Designing a minibinder against a Rhamnaceae ubiquitin-like domain-containing protein

The binder covers a patch of this Rhamnaceae ubiquitin-like domain-containing protein where strands display tryptophan and leucine side chains, bordered by a lysine-bearing loop on one side and acidic residues on the other.

Target sequence: MDSPSQEPKVIEVTIDWIGAPCSYKIKTSATVRELKKMIKDEFIIGIPVKKQDLEYNGEWLQDEAKLEDYGIDTDVDINLVRKIDLWIVKDKDEMSTYLMLVNETITVAKLKEIIAEQFGESNISWLRDNRNDIPLEDHMTLSHYGITENSEVKYFSD

Starting binder, 72 residues: GPRRPTREEAEIDAELNAQIDDLKDAYIDGEDFRKENGLSNDPARKALRAATRSALKELRGLKQARRERYEQ

The predicted pose of the binder on its target:
């Protein structure tokens, strides 16, 4: 009697991105990077591997690890969080514009923290959508305001 | 507060924003391409990035001048 537990299994991984699950068949011996390449290739607009964060049971999956290293040996659901590039613009100084990579699920409050840390500001008083000047509330996500890849966020620091 | 732009001014601003958006798309697409293909140090790609950034800087300077126009 052979020992099927020693052979790599083919499992179905359901990738949930923003509530839109897609399923893929993959070996448990595959790396996380290989899964990310499959995700990139299968979506109509491919999400670059370097802009994918995969989460399983509270852990962020590392590219070099195998799925089985995380105990993924049966059909599972994995959460996908996309990183997005945002243009961060200083209020009244369009020339002070910087590209920042953040998780697409980021809250306004967390973005303020990252901006303050990145630019050495002690306090970020407010953020606004740079397109329409709508102020962004701390507890809301950027996605609530339709702010996503390639969007501009304006900040003020007194 | 700042005055609202006229319809004609809004058309000029929309065209400027469209040009900025095109350069932003090109910049990000180039960054993604370089990172995915291991070309971060390729001289031609770095030169294109620099040219795109310089063009963005010029257009953002014009955008700044347009915003100041409405604040007077």
């Amino acid at each position: 009697m052979d020992s099927p537990s020693q052979e790599p299994k083919v499992i179905e991984v359901t990738i949930d991105w923003i509530g839109a699950p897609c399923s893929y068949k993959i070996k448990t011996s595959a790396t996380v990077r290989e899964l990310k390449k499959m995700i990139k290739d299968e979506f109509i607009i491919g999400i670059p591997v370097k802009k994918q964060d995969l989460e399983y049971n509270g852990e962020w999956l590392q590219d070099e690890a195998k799925l089985e290293d995380y105990g993924i040996d049966t059909d599972v659901d994995i959460n996908l969080v996309r990183k997005i590039d945002l243009w961060i613009v200083k209020d009244k100084d369009e020339m002070s514009t910087y590209l920042m990579l953040v998780n697409e699920t980021i809250t306004v409050a967390k973005l303020k923290e990252i901006i303050a840390e990145q630019f050495g500001e002690s306090n970020i008083s407010w953020l606004r959508d740079n397109r329409n000047d709508i102020p962004l509330e701390d507890h809301m996500t950027l996605s609530h305001y339709g702010i996503t890849e390639n969007s501009e966020v304006k900040y003020f620091s007194d | 507060g700042p005055r609202r732009p006229t319809r004609e001014e809004a058309e000029i601003d929309a065209e400027l924003n469209a040009q900025i958006d095109d350069l932003k798309d090109a910049y990000i697409d180039g960054e993604d391409f370089r990172k995915e293909n291991g070309l971060s140090n390729d001289p031609a790609r770095k030169a294109l990035r620099a040219a795109t950034r310089s063009a963005l800087k010029e257009l953002r300077g014009l955008k700044q001048a347009r915003r100041e126009r409405y604040e007077q």

The binder's first helix runs past the target's Trp87, Asn150 and Pro48–Lys51 loop, while its second faces the target's Glu94, Met95 and Thr97. All structures and binding effects here come from computation, not measurement. Every change is made in the binder and compared with the baseline, meaning the best design so far.

Design 1. With p.Lys24Ala, the modelled interaction gets much weaker. In the baseline, Lys24 lies against the target's Trp87, hydrogen bonds to the Asn150 backbone and forms a salt bridge with Glu152. Alanine has neither the reach nor the charge for this, which probably explains why no reliable pose emerges.

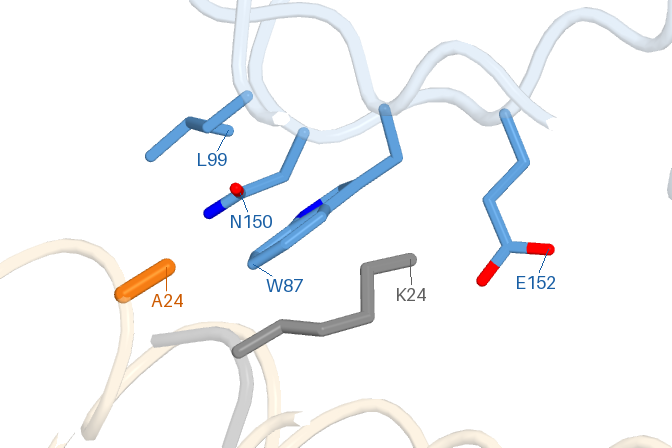
The p.Lys24Ala change beside target Trp87, Asn150 and Glu152, with the old side chain gray, the new one orange and target residues blue. These views use one predicted model apiece and draw its polar contacts as dashes; a bond that most other predictions lack is treated as absent in the text.

Design 2. Combining p.Lys24His and p.Glu36Phe ranks far lower, and the binder's placement is uncertain. Histidine is shorter than lysine and mostly neutral, while phenylalanine cannot keep Glu36's salt bridge to target Lys40 or its hydrogen bonds to the Val49 and Lys50 backbone. Either change could be responsible.

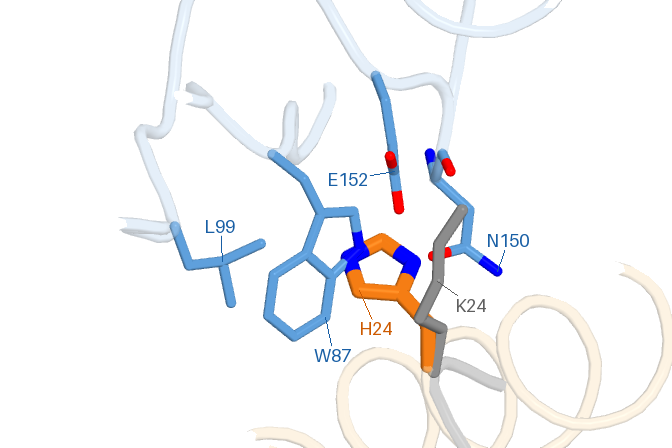
The p.Lys24His change, overlaid on the baseline pose, near target Trp87, Asn150 and Glu152.

Design 3. For p.Glu36Val alone, the predicted effect is strongly negative. No dependable pose is found, but the likely cause is that a short, nonpolar branch cannot replace a carboxylate reaching both the target's Lys40 and its loop backbone.

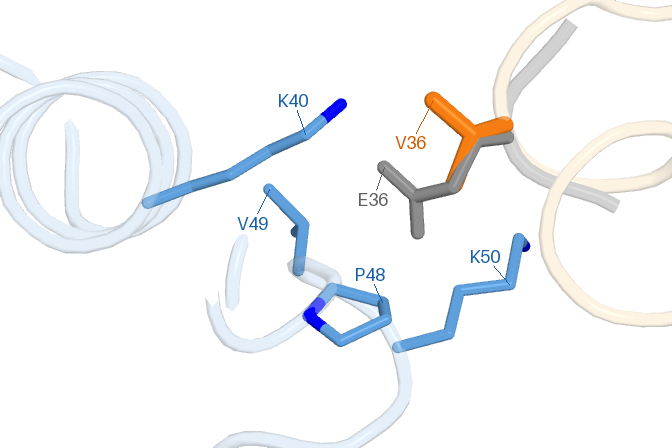
The p.Glu36Val change, overlaid on the baseline pose, by target Lys40, Pro48, Val49 and Lys50.

Design 4. The trio p.Lys24Tyr, p.Arg60Trp and p.Gly61Tyr is far inferior by the score, with no settled pose. Aromatic rings displace Lys24's salt bridge to target Glu152 and Arg60's to Glu94 and Glu152, and add bulk where Gly61 only grazes Met95. Lost charge and crowding are both plausible causes.

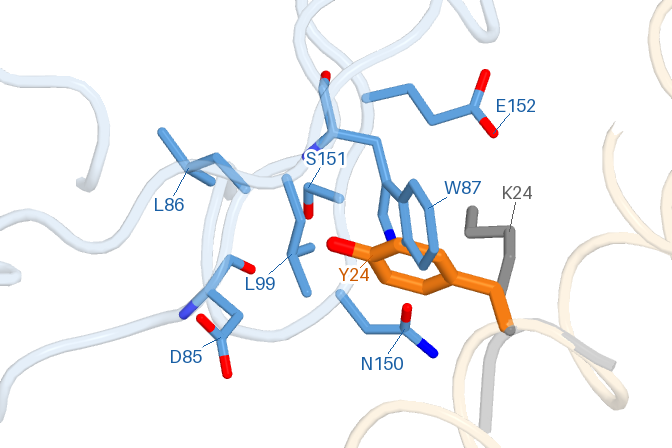
The p.Lys24Tyr change, overlaid on the baseline pose, among target Trp87, Asn150 and Glu152.

Design 5. Carrying p.Tyr27Phe, p.Ile28Trp and p.Gln64Asn, the binder is predicted to bind much more weakly. Baseline Tyr27 and Ile28 both cover target Trp87 and Leu99, and Gln64 hydrogen bonds to the Lys92 and Glu94 backbone. Tryptophan may be too large or asparagine too short, but the model offers no trustworthy pose to check.

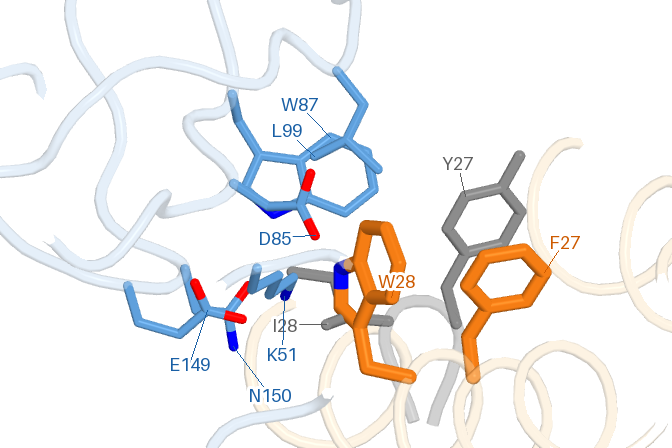
The p.Ile28Trp and p.Tyr27Phe changes, overlaid on the baseline pose, near target Trp87, Leu99 and Asn150.

Design 6. Together, p.Ile20Trp, p.Lys24Leu and p.Glu36Met rank much lower and leave the pose unresolved. Ile20 has no consistent target contact to lose. The other changes remove charges that pair with target Glu152 and Lys40, which seems the likelier problem.

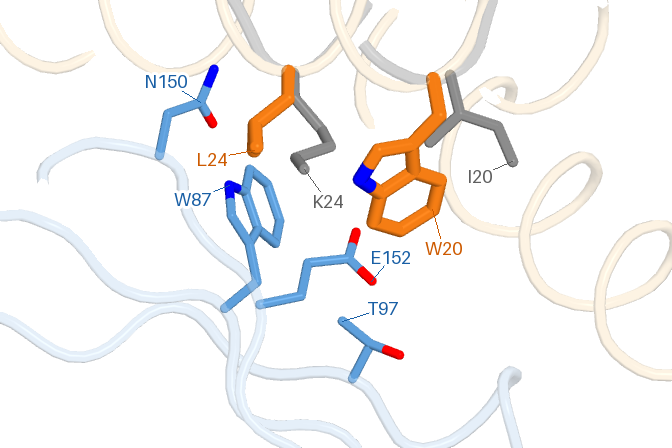
The p.Lys24Leu and p.Ile20Trp changes, overlaid on the baseline pose, near target Trp87, Thr97 and Glu152.

Design 7. With p.Lys35Asp and p.Lys57Gln, the modelled interaction gets stronger. Lys35 rests against target Lys50, a like charge, whereas Asp35 keeps that contact and adds a salt bridge. Gln57 still touches Met95, and binder Glu36 loses its hydrogen bond to the Lys50 backbone. The charge reversal is an appealing explanation, though it is not tested alone. Both changes enter the baseline.

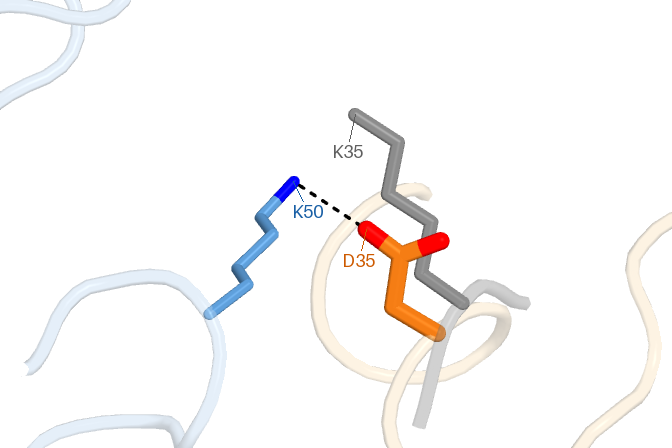
The p.Lys35Asp change next to target Lys50.

Design 8. The set p.Glu36Asp, p.Gln57Asn and p.Arg67Pro has a large negative predicted effect, and no convincing pose results. The shorter side chains may fall short of the target's Val49 backbone and Met95, respectively. Proline removes Arg67's salt bridge to Glu94 and can also distort a helix, so the cause stays open.

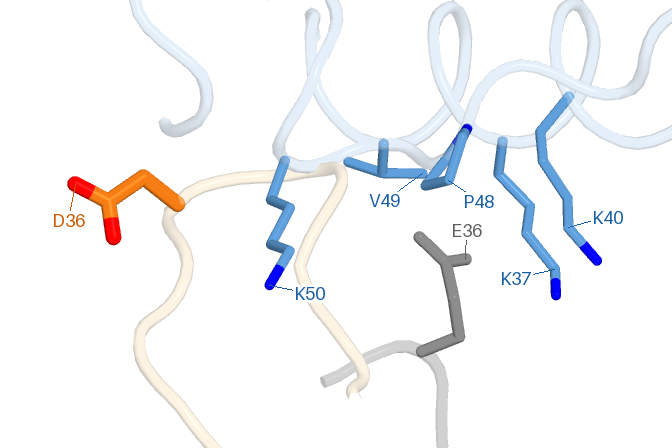
The p.Glu36Asp change, overlaid on the baseline pose, facing target Lys40, Pro48 and Val49.

Design 9. On its own, p.Lys63Arg is superior by the score. Lysine pairs only with target Glu94, while arginine's broad guanidinium group bridges Glu94 and Glu152, apparently outweighing its proximity to the target's Arg131. Binder Arg60 gives up its Glu94 salt bridge but meets Trp87, and binder Asn17 and Arg67 reach Arg131 and the Asn130 backbone, respectively. Arg63 is carried forward.

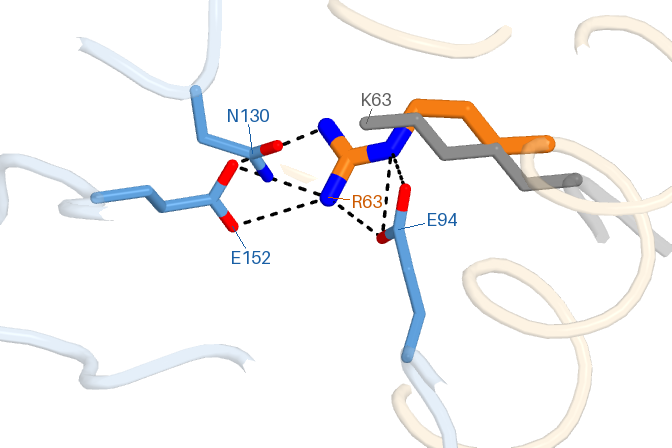
The p.Lys63Arg change with target Glu94, Asn130 and Glu152.

Design 10. Pairing p.Asp25Arg with p.Arg60Asn leaves the ranking essentially level. Position 25 loses its hydrogen bond to target Asn150. Position 60 trades a Glu152 salt bridge and packing against Trp87 and Thr97 for glancing contacts. Those interactions may be dispensable here, or the changes may offset each other. The baseline stays as it is.

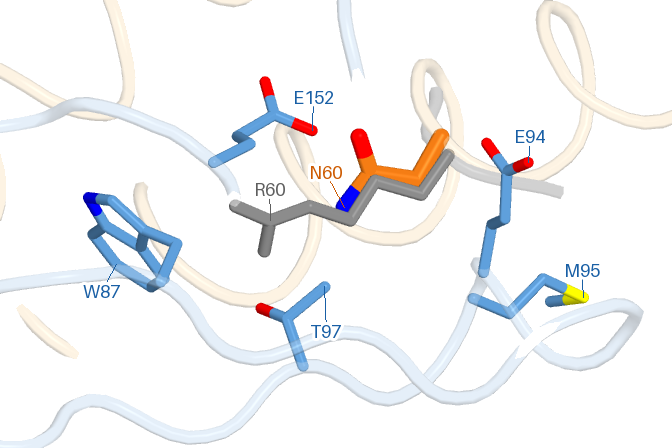
The p.Arg60Asn change near target Trp87, Glu94, Thr97 and Glu152.

Design 11. With p.Lys24Arg, p.Thr52Ile and p.Arg66Asn, predicted binding is far weaker and the pose is undetermined. Thr52 and Arg66 make no lasting target contact, so suspicion falls on position 24, although it is not isolated. Arginine keeps the charge, but its wider tip may fit poorly between target Trp87, Asn150 and the like-charged Arg131.

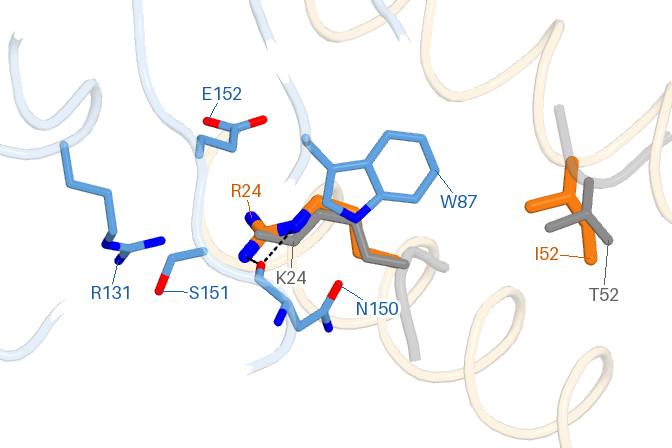
The p.Lys24Arg and p.Thr52Ile changes, with target Trp87, Arg131, Asn150 and Glu152.

Design 12. The single change p.Asp32Phe ranks far lower. Asp32 forms salt bridges with target Lys50 and Lys51. Phenylalanine lies against both and keeps the Pro48 contact, but cannot pair with their charges, and binder Glu36 loses its hold on Lys40 and the Val49 backbone. Escaping the nearby acidic Asp85 and Glu149 evidently does not compensate.

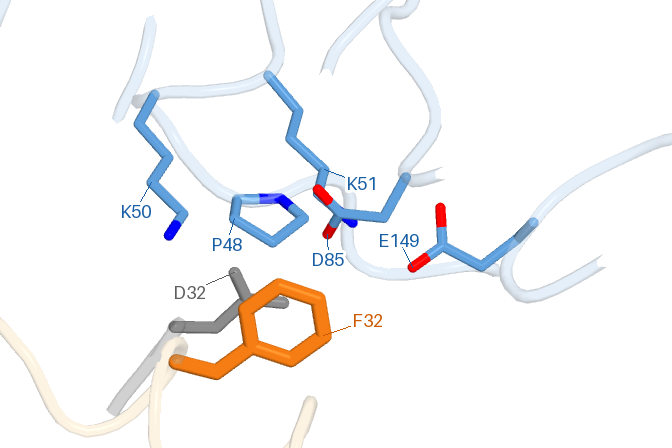
The p.Asp32Phe change among target Pro48, Lys50, Lys51, Asp85 and Glu149.

Design 13. After p.Arg60Glu, the modelled interaction is much weaker and lacks a credible pose. The change replaces a salt bridge partner for target Glu152 with a carboxylate near Glu152 and Glu94. Since neutral asparagine is tolerated in design 10, repulsion seems a better explanation than the loss of arginine alone.

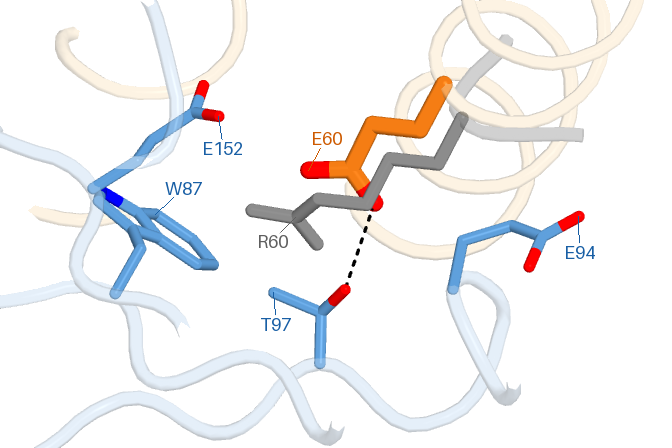
The p.Arg60Glu change near target Trp87, Glu94, Thr97 and Glu152.

Design 14. For p.Glu31Asn, p.Arg53Leu and p.Gln57Leu, the predicted effect is positive. Leu57 retains the contact with target Met95 and may suit that nonpolar side chain better. Asn31 merely brushes Lys50 and Leu99, and position 53 has no regular contact before or after. These modest differences do not clearly explain the gain. All three changes are kept.

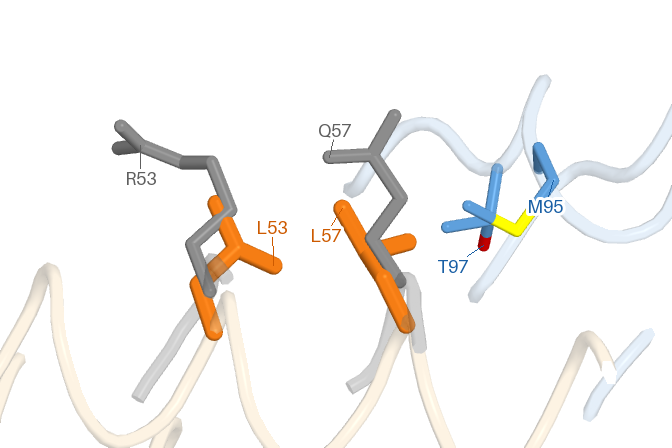
The p.Gln57Leu and p.Arg53Leu changes, with target Met95 and Thr97.

Design 15. With only p.Tyr27Trp, the design is markedly inferior by the score. Tyrosine spans target Trp87 and Leu99, but tryptophan keeps just Trp87, and binder Ile28 loses its own Trp87 contact. The larger ring appears to disrupt this nonpolar cluster.

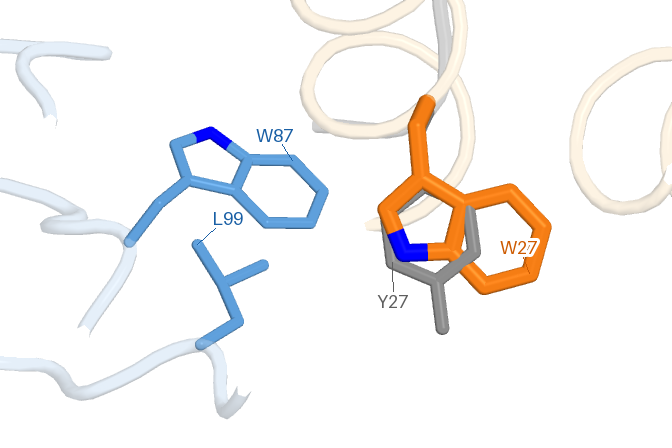
The p.Tyr27Trp change beside target Trp87 and Leu99.

Design 16. Bringing in p.Asp25Arg and p.Ile28Thr, the binder is predicted to bind more tightly. Threonine preserves isoleucine's packing against target Asp85, Trp87, Leu99 and Asn150 and adds a hydrogen bond to Asn150, perhaps replacing the one lost at position 25. Binder Asn17 gains a hydrogen bond to Arg131, while Arg60 loses its Glu152 salt bridge. Neither change is tested alone, and both are retained.

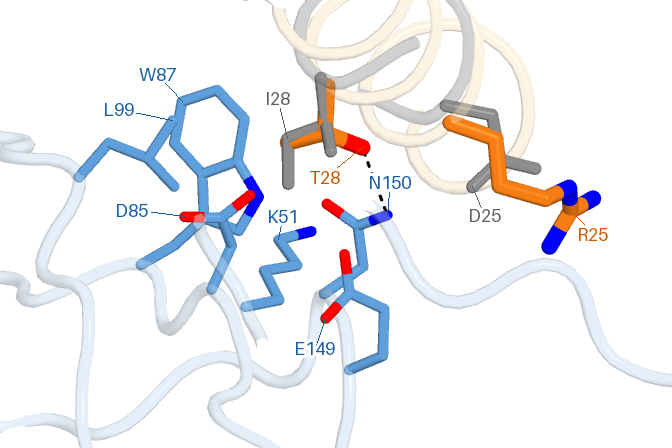
The p.Ile28Thr and p.Asp25Arg changes near target Asp85, Trp87, Leu99 and Asn150.

Design 16 is the best overall, ranking far above the start with a confidently predicted interface. It carries p.Asp25Arg, p.Ile28Thr, p.Glu31Asn, p.Lys35Asp, p.Arg53Leu, p.Lys57Leu and p.Lys63Arg.

Final sequence: GPRRPTREEAEIDAELNAQIDDLKRAYTDGNDFRDENGLSNDPARKALRAATLSALLELRGLRQARRERYEQ

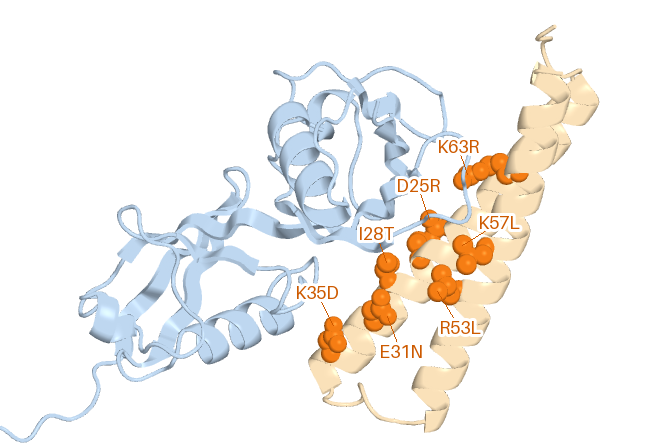
The whole final complex, with the target pale blue, the binder pale orange and side chains that differ from the start as orange spheres.

For this target, the predictions favor a closely fitted centre with complementary charges on either side. In the centre, binder Lys24 reaches target Trp87, Asn150 and Glu152, Tyr27 and Thr28 cover Trp87 and Leu99, and Leu56 and Leu57 meet Trp87 and Met95. Facing the target's Lys40 and Pro48–Lys51 loop, they favor acidic side chains: Asp32, Glu36 and, less certainly, Asp35. Facing Glu94 and Glu152, they favor arginine at 63, with Arg60, Gln64 and Arg67 also engaging Glu94 in the final model. They argue against replacing Lys24, putting nonpolar residues at 32 or 36, enlarging Tyr27 to tryptophan, or placing a negative charge at 60.